# Designing a nanobody against a bacterial polymerase nucleotidyl transferase domain-containing protein

The target is a bacterial polymerase nucleotidyl transferase domain-containing protein, possibly just one domain of it: MDKKEILEAISRQKLYLHEKYHVKNIGVFGSVARDEQTENSDVDVLVEFESPIGFFEFVRMEDFLSGILRKKVDLVSRKALKSAMKDDVLKETIYV

The starting nanobody, numbered sequentially like the target: QVQLVESGGGLVQSGDSLRLSCTASGRISRILVAGWYRQAPGKRRELVADIFRETDIYYADSVKGRFTISRDNTKDTVYLQMNSLKPEDTAVYYCNALFLRDLEWYWGKGTQVTVSS

Computed backbone of the complex, before any changes:
Amino acid sequence: MDKKEILEAISRQKLYLHEKYHVKNIGVFGSVARDEQTENSDVDVLVEFESPIGFFEFVRMEDFLSGILRKKVDLVSRKALKSAMKDDVLKETIYV
Amino acid sequence: QVQLVESGGGLVQSGDSLRLSCTASGRISRILVAGWYRQAPGKRRELVADIFRETDIYYADSVKGRFTISRDNTKDTVYLQMNSLKPEDTAVYYCNALFLRDLEWYWGKGTQVTVSS
């Protein structure tokens, strides 16, 4: 899947993600956002929630996205970004 | 294409039970997610329950302990058993499903559930 296909696949899930997981914003960063991905690259996904979710829900959301994209997804909450990485991640993130 | 058809809705009294069914037909493949949503007049559609990968079940807090979701893969059918119904459960109930082959969400047309006091 190329970047456009990844973004579209996630976009089609937005109602489900919002209703089940309280997702406010979701986007892609890392190698996919920079067009540097290979067939075996993980997909780095940044998420922001409207309200807190539990650890099990976060893991289930990551697993769901991996199933949709048929790739390993590394799901990252915006609130969990360390300050050293935050500016670079936010600058490159492509939101759906 | 894929078609989802709900059945089992109706008018009941508070405390009654109903069982909703949702059957998939057409060019179906393995279901990745199946679930039930509801929409009351003037409200947003809300997720009631779903099943992800046959074992990961979710229930909205408002229905926990009263509603049970299940699926029968041999009949391509998803069920919602609704017990101890309350007037606030009155809504149009929609099933939806995400199919593995095309990764598209499909929706049923909905079935009305009305619970009188």
């Amino acid at each position: 899947m190329d970047k456009k296909e990844i973004l579209e696949a996630i976009s089609r899930q937005k109602l489900y993600l919002h209703e089940k997981y309280h997702v406010k914003n979701i986007g892609v960063f890392g190698s996919v956002a920079r067009d540097e991905q290979t067939e075996n690259s993980d997909v780095d996904v940044l998420v922001e929630f409207e309200s807190p979710i539990g650890f099990f829900e976060f893991v289930r959301m990551e697993d769901f996205l991996s199933g949709i994209l048929r790739k390993k997804v590394d799901l990252v909450s915006r609130k969990a970004l360390k300050s050293a990485m935050k500016d670079d991640v936010l600058k490159e993130t492509i939101y759906v | 294409q894929v078609q989802l058809v709900e059945s089992g809705g109706g008018l009941v009294q508070s405390g009654d039970s109903l069982r909703l069914s949702c059957t998939a037909s057409g060019r179906i493949s393995r279901i990745l997610v199946a679930g039930w949503y509801r929409q009351a007049p003037g409200k947003r559609r809300e997720l009631v329950a779903d099943i992800f990968r046959e074992t990961d079940i979710y229930y909205a807090d408002s229905v926990k302990g009263r509603f049970t979701i299940s699926r029968d893969n041999t009949k391509d059918t998803v069920y919602l058993q609704m017990n101890s119904l309350k007037p606030e459960d009155t809504a149009v109930y929609y099933c939806n499903a995400l199919f593995l082959r095309d990764l598209e969400w499909y929706w049923g047309k909905g079935t009305q559930v009305t619970v009188s006091s």

All structures and effects on binding described here are computed predictions, not measurements.

## Trial 1

The starting nanobody cannot be placed reliably on the target, so its residues have no known partners. What happens when it changes Leu32 to Trp in CDR1, along with Arg101 to Ser and Glu104 to Leu in CDR3?

The new design is predicted to bind far more tightly, and all three changes are kept. Trp32 lies against target Phe64, Gly67 and Ile68, Leu104 meets target Arg12, and Ser101 grazes target Arg70. Covering a hydrophobic helix face with a broad ring probably helps, as may removing a positive charge near Arg70, but the credit cannot be divided.

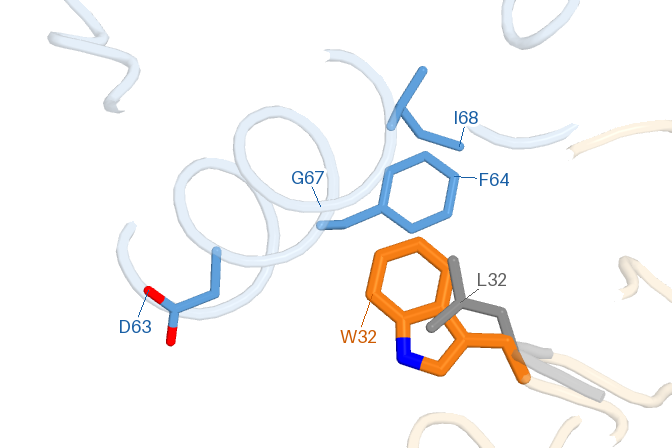
Binder Leu32 to Trp beside target Phe64, Gly67 and Ile68, with the old side chain gray, the new one orange and target residues blue. In every panel, a dashed line is a polar contact in that particular model; a bond that most other predictions lack is treated as absent in the text.

## Trial 2

In CDR2, binder Tyr58 rests against target Lys20. What does removing its side chain, Tyr58 to Gly, do?

Predicted binding is about the same, and the change is not kept. Gly58 hardly reaches Lys20, while binder Asp50 settles against target Tyr16. The gain may offset the loss.

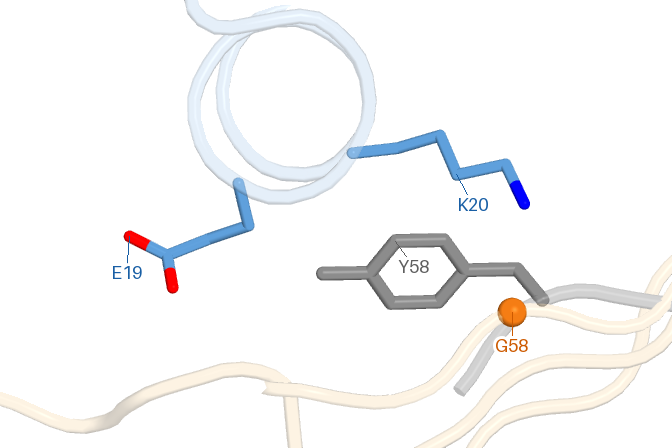
Binder Tyr58 to Gly near target Glu19 and Lys20.

## Trial 3

In CDR2, binder Phe52 touches target Phe64 and binder Arg53 forms a salt bridge with target Asp63, while Leu103 in CDR3 touches target Ile68. How do Phe52 to Leu, Arg53 to His and Leu103 to Val fare together?

The calculation strongly disfavors them. The nanobody no longer has a dependable position on the target. Smaller hydrophobic side chains may fall short of Phe64 and Ile68, though no single change can be blamed.

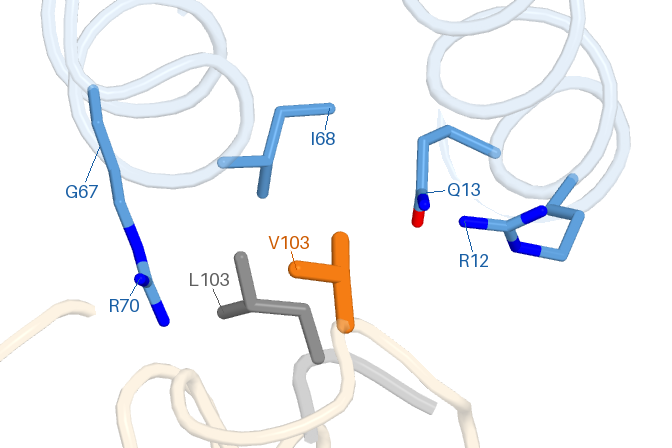
Binder Leu103 to Val with target Gly67, Ile68 and Arg70.

## Trial 4

Binder Asp56 in CDR2 forms a salt bridge with target Arg60, binder Tyr58 meets target Lys20, and Leu98 in CDR3 sits against target Phe64. What follows from Asp56 to Tyr, Tyr58 to Phe and Leu98 to Phe?

This design scores far below the best design so far. No reliable complex emerges, so there are no new contacts to read. Losing the charge opposite Arg60 and crowding Phe64 are both possible causes.

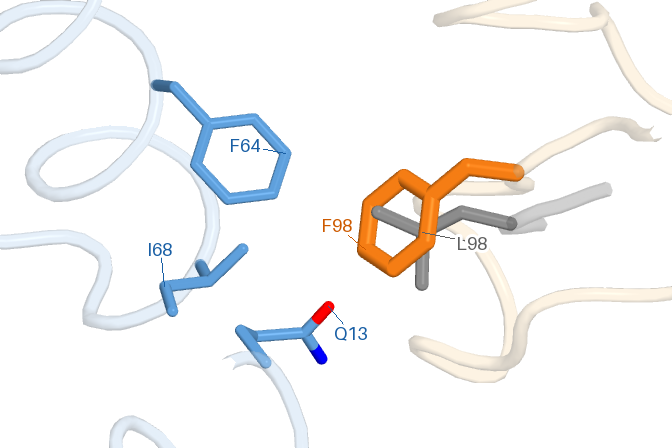
Binder Leu98 to Phe with target Gln13, Phe64 and Ile68.

## Trial 5

What if only the binder's salt-bridge partner for target Arg60 changes, Asp56 to His?

This alone is predicted to weaken binding greatly. The nanobody's placement again becomes uncertain. Histidine cannot supply a negative charge, which suggests that the pairing with Arg60 anchors CDR2.

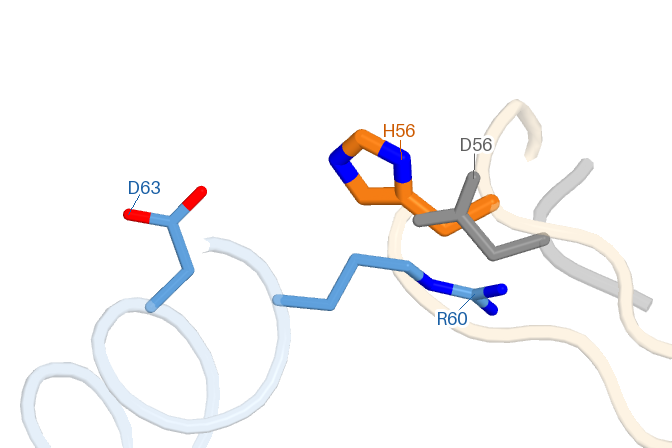
Binder Asp56 to His near target Arg60 and Asp63.

## Trial 6

Binder Phe52 leans on target Phe64, and binder Arg53 pairs with target Asp63. How does the design respond to Phe52 to Tyr with Arg53 to Gly?

It is predicted to bind better and becomes the best design so far. Tyr52 still meets Phe64, also reaches target Arg60, and hydrogen-bonds to Asp63, while Gly53 has no lasting contact. Elsewhere, binder Val33 leaves Phe64, and hydrogen bonds disappear between binder Asp50 and target Tyr16 and between the binder's Leu100 backbone and target Arg70. Tyrosine's added contacts or glycine's backbone freedom may outweigh these losses.

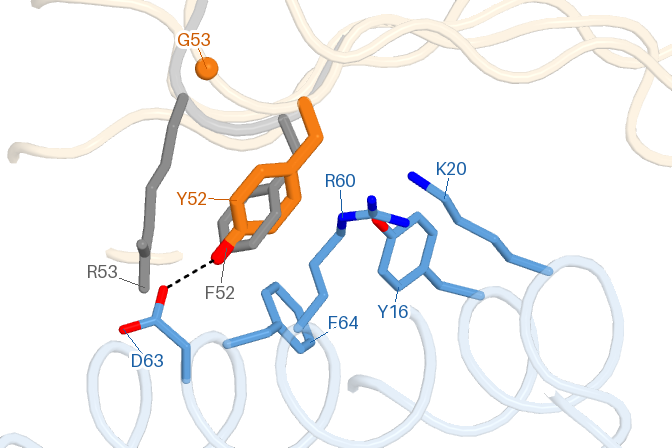
Binder Phe52 to Tyr and Arg53 to Gly with target Arg60, Asp63 and Phe64.

## Trial 7

Binder Tyr58 still rests against target Lys20. What does Tyr58 to Gly do now that CDR2 carries Tyr52 and Gly53?

This time the calculation favors it, and it is carried forward. Gly58 only brushes Lys20, and binder Tyr52 loses its hydrogen bond to target Asp63, but binder Asp50 presses against target Tyr16 and regains its hydrogen bond there. In trial 2 that bond did not need restoring, which may explain why the same change has a different effect here.

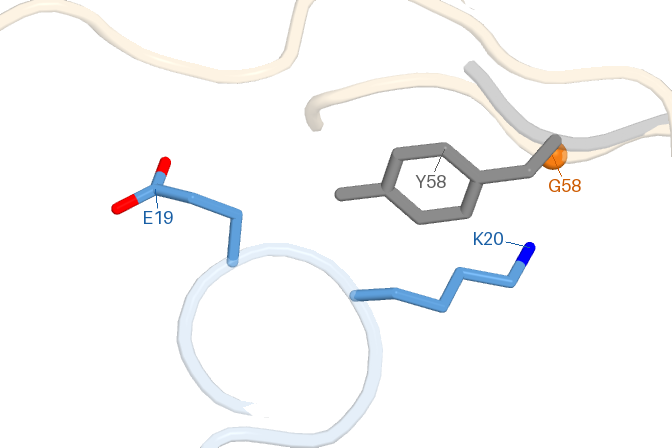
Binder Tyr58 to Gly beside target Glu19 and Lys20.

## Trial 8

Binder Asp50 in CDR2 now hydrogen-bonds to target Tyr16 and forms a salt bridge with target Lys20. Binder Asp56 pairs with target Arg60, and binder Leu103 touches target Ile68 and Arg70. What comes of Asp50 to Val, Asp56 to Glu and Leu103 to Ile?

The result is predicted to bind much more weakly. Glu56 and Ile103 keep their predecessors' contacts, whereas Val50 merely touches Lys20. The lost polar bonds at position 50 are the likeliest cause.

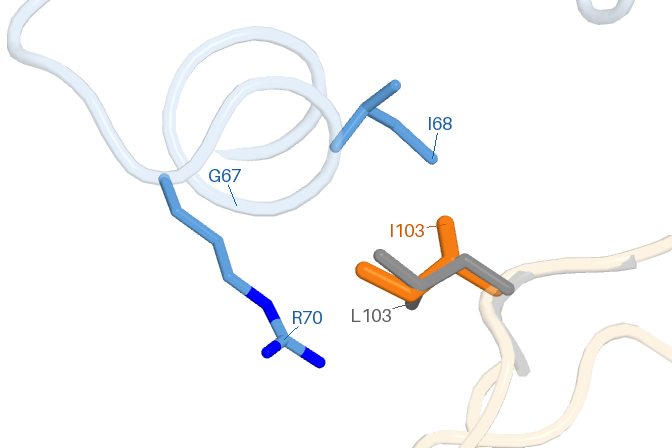
Binder Leu103 to Ile with target Gly67, Ile68 and Arg70.

## Trial 9

Binder Trp32 spans target Phe64, Gly67 and Ile68, and binder Asp56 pairs with target Arg60. What is the effect of Trp32 to Phe with Asp56 to Gly?

The pair scores far below the best design so far. Phe32 retains Phe64 and Ile68 but misses Gly67, and Gly56 lets go of the target. New hydrogen bonds, from binder Tyr52 to target Asp63 and from binder Trp105 to the target's Arg12 backbone, do not compensate. Trial 5 points to the missing salt bridge, though the smaller ring may contribute.

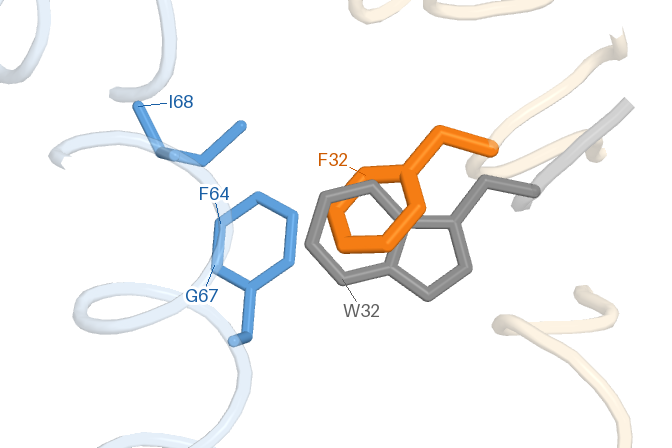
Binder Trp32 to Phe with target Phe64, Gly67 and Ile68.

## Trial 10

Binder Asp50 bonds with target Tyr16 and Lys20, and binder Leu103 meets target Ile68 and Arg70. How do Asp50 to Val and Leu103 to Ile fare with binder Asp56 left alone?

They are again predicted to bind far worse, so the drop in trial 8 does not require Glu56. Ile103 keeps the same partners, while Val50 loses Tyr16 and the salt bridge to Lys20. That loss probably outweighs a new salt bridge between binder Arg44 and target Glu19, although isoleucine's different shape could also matter.

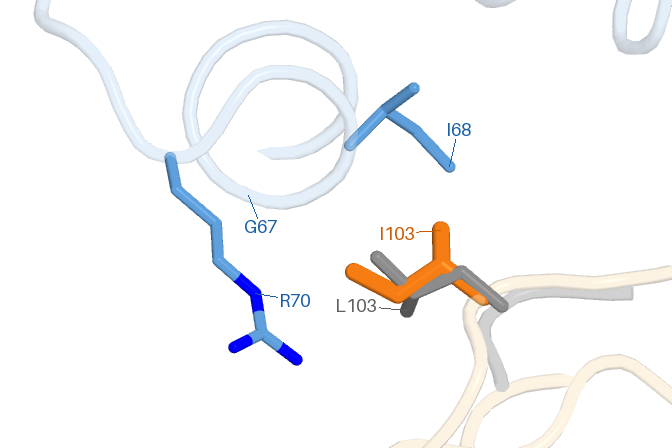
Binder Leu103 to Ile near target Gly67, Ile68 and Arg70.

## Trial 11

The ring of binder Trp32 covers target Phe64, Gly67 and Ile68. What happens with a branched hydrophobic side chain instead, Trp32 to Ile?

The change is predicted to weaken binding. Ile32 makes no consistent contact with the target. Glycine leaves a shallow spot on a helix, and spanning the one at Gly67 seems to take size and flatness as well as hydrophobicity.

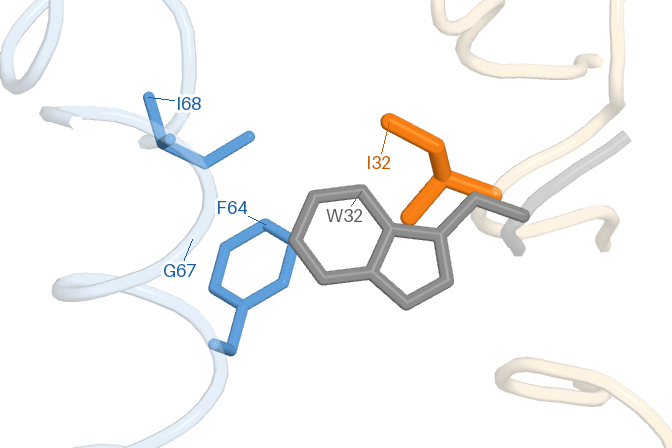
Binder Trp32 to Ile with target Phe64, Gly67 and Ile68.

## Trial 12

Binder Val33 in CDR1 touches target Tyr16, binder Tyr52 lies against target Arg60 and Phe64, and binder Leu104 meets target Arg12. Where do Val33 to Leu, Tyr52 to Gln and Leu104 to Lys lead?

The combination is disfavored by the calculation. Leu33 keeps Tyr16 and adds Phe64, but Gln52 and Lys104 find no stable partners. Binder Asp50 and Asp56 also lose their close packing with target Tyr16 and Arg60, respectively. Removing the ring may loosen CDR2, and Arg12 may repel the lysine.

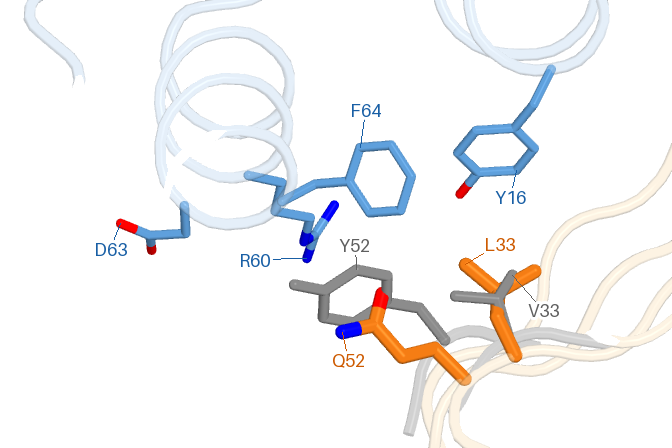
Binder Val33 to Leu and Tyr52 to Gln with target Tyr16, Arg60 and Phe64.

## Trial 13

Binder Trp32 covers the patch around target Gly67, binder Gly58 grazes target Lys20, and binder Leu104 touches target Arg12. What do Trp32 to Ile, Gly58 to Ser and Leu104 to Glu do together?

This design is predicted to bind much more weakly. Ile32 disengages, Ser58 hardly reaches Lys20, and binder Asp50 no longer nestles against target Tyr16. Salt bridges do form, from Glu104 to Arg12 and from binder Arg44 to target Glu19. Yet the drop exceeds that for Ile32 alone, suggesting a further cost from Ser58, Glu104 or both.

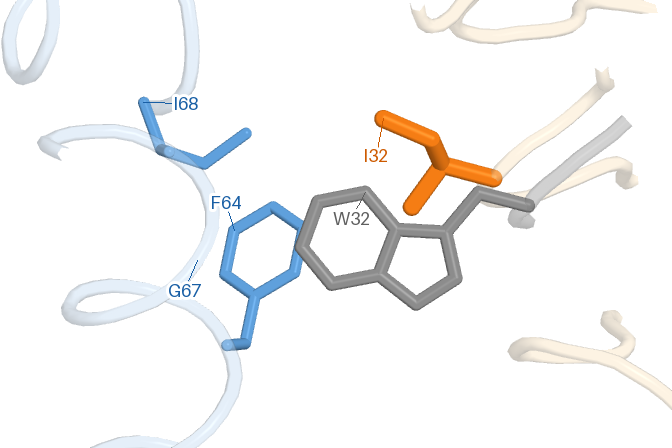
Binder Trp32 to Ile beside target Phe64, Gly67 and Ile68.

## Trial 14

Binder Asp56 pairs with target Arg60, while binder Gly58 only skims target Lys20. How do small hydroxyl side chains, Asp56 to Ser and Gly58 to Thr, compare?

They score far below the best design so far. Ser56 touches Arg60 without a salt bridge. Thr58 hydrogen-bonds to Lys20, but binder Asp50 loses both its hydrogen bond and its packing with target Tyr16. The missing charge and the disturbance at Asp50 are each plausible causes.

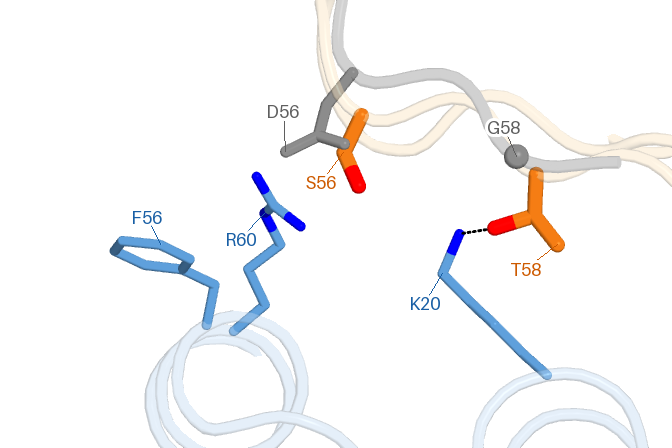
Binder Asp56 to Ser and Gly58 to Thr with target Lys20, Phe56 and Arg60.

## Trial 15

Binder Phe99 and Asp102 sit in CDR3 without persistent target contacts. What follows from Phe99 to Tyr and Asp102 to Thr?

Predicted binding is essentially unchanged, and neither change is kept. The new side chains do not engage the target either, which probably explains the tolerance.

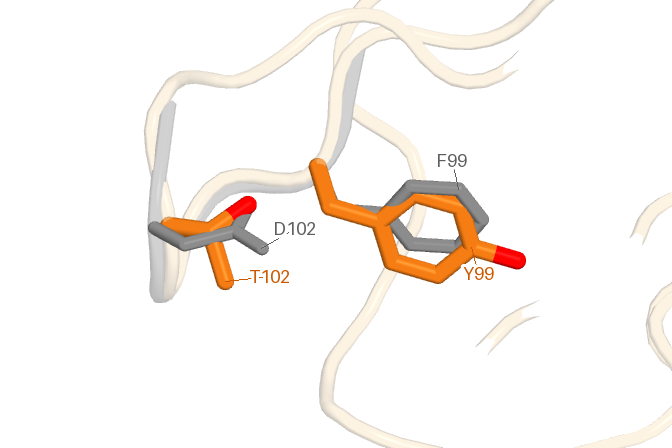
Binder Phe99 to Tyr and Asp102 to Thr, with no target residue close enough to draw.

## Trial 16

Binder Trp32 covers target Phe64, Gly67 and Ile68, and binder Asp50 bonds with target Tyr16 and Lys20. What happens when Trp32 to Ile is joined by Asp50 to Val?

The calculation strongly disfavors the pair. Ile32 loses its patch, and Val50 touches Tyr16 and Lys20 without polar bonds. Binder Asp56 picks up a salt bridge to Lys20, and binder Trp105 hydrogen-bonds to the target's Arg12 backbone. Since Ile32 alone costs less, Val50 appears to add its own penalty, probably because nonpolar contact cannot replace the carboxylate's bonds.

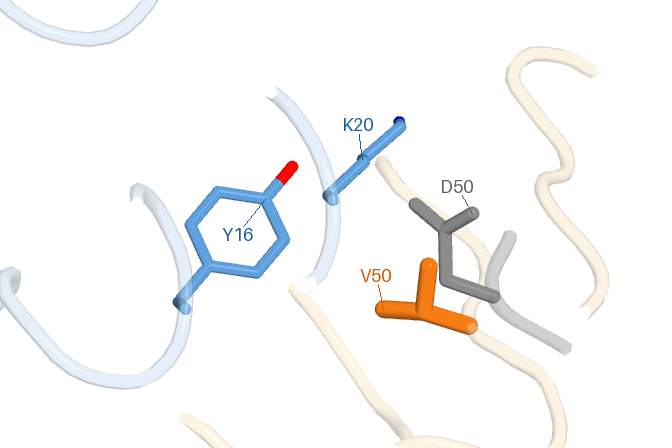
Binder Asp50 to Val with target Tyr16 and Lys20.

## Trial 17

Binder Asp56 pairs with target Arg60. In the binder's CDR3, Leu98 touches target Phe64 and Ile68, while Trp105 hydrogen-bonds to target Gln13 and rests on target Tyr16. What results from Asp56 to Tyr, Leu98 to Met and Trp105 to Leu?

These changes are predicted to weaken binding sharply. The nanobody cannot be placed with any certainty. Given trial 5, losing Asp56 could be enough, so the effects of Met98 and Leu105 remain unresolved.

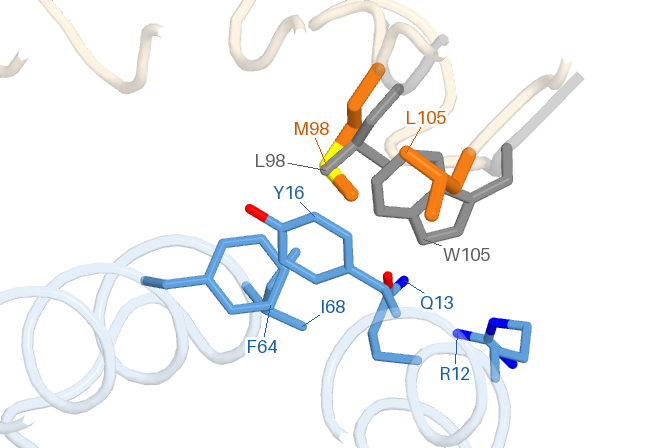
Binder Trp105 to Leu and Leu98 to Met with target Gln13, Tyr16, Phe64 and Ile68.

## What this target wants from a binder

The best design overall comes from trial 7 and is predicted to bind far more tightly than the start, with a confidently modelled interface. It carries Leu32 to Trp, Phe52 to Tyr, Arg53 to Gly, Tyr58 to Gly, Arg101 to Ser and Glu104 to Leu.

Its sequence is: QVQLVESGGGLVQSGDSLRLSCTASGRISRIWVAGWYRQAPGKRRELVADIYGETDIGYADSVKGRFTISRDNTKDTVYLQMNSLKPEDTAVYYCNALFLSDLLWYWGKGTQVTVSS

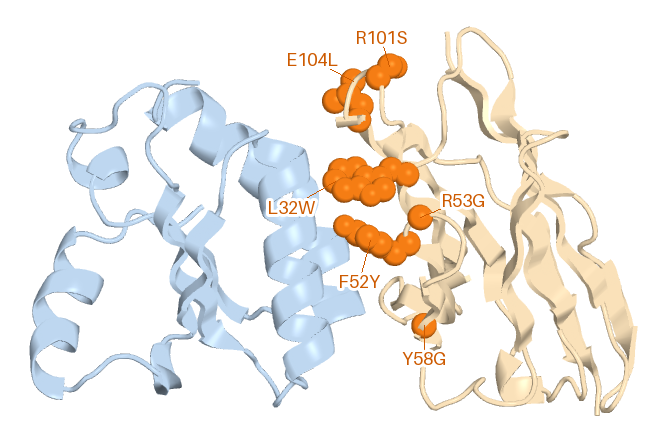
The final complex, with the target pale blue, the binder pale orange and side chains that differ from the start as orange spheres.

The predictions favor broad hydrophobic cover over target Phe64, Gly67 and Ile68. Binder Trp32 provides it, joined by Tyr52, Leu98 and Leu103. They also favor acidic side chains in CDR2, with binder Asp56 facing target Arg60 and binder Asp50 engaging target Tyr16 and Lys20. Glycine at binder position 58 is favored once Tyr52 and Gly53 are present.

The rest of the modelled interface sets binder Leu104 against target Arg12, binder Trp105 against target Gln13 and Tyr16, and binder Val33 against that same tyrosine. The nanobody's framework residues Tyr37, Leu47 and Trp107 together cover target Leu15, Glu19 and Lys20. None of these binder positions is changed alone, so their individual needs are less certain.

The predictions argue against removing the negative charge at binder position 50 or 56 and against shrinking Trp32. They also warn against judging a change by its added salt bridges or hydrogen bonds, since several designs gain such bonds while losing central contacts and are predicted to bind far worse.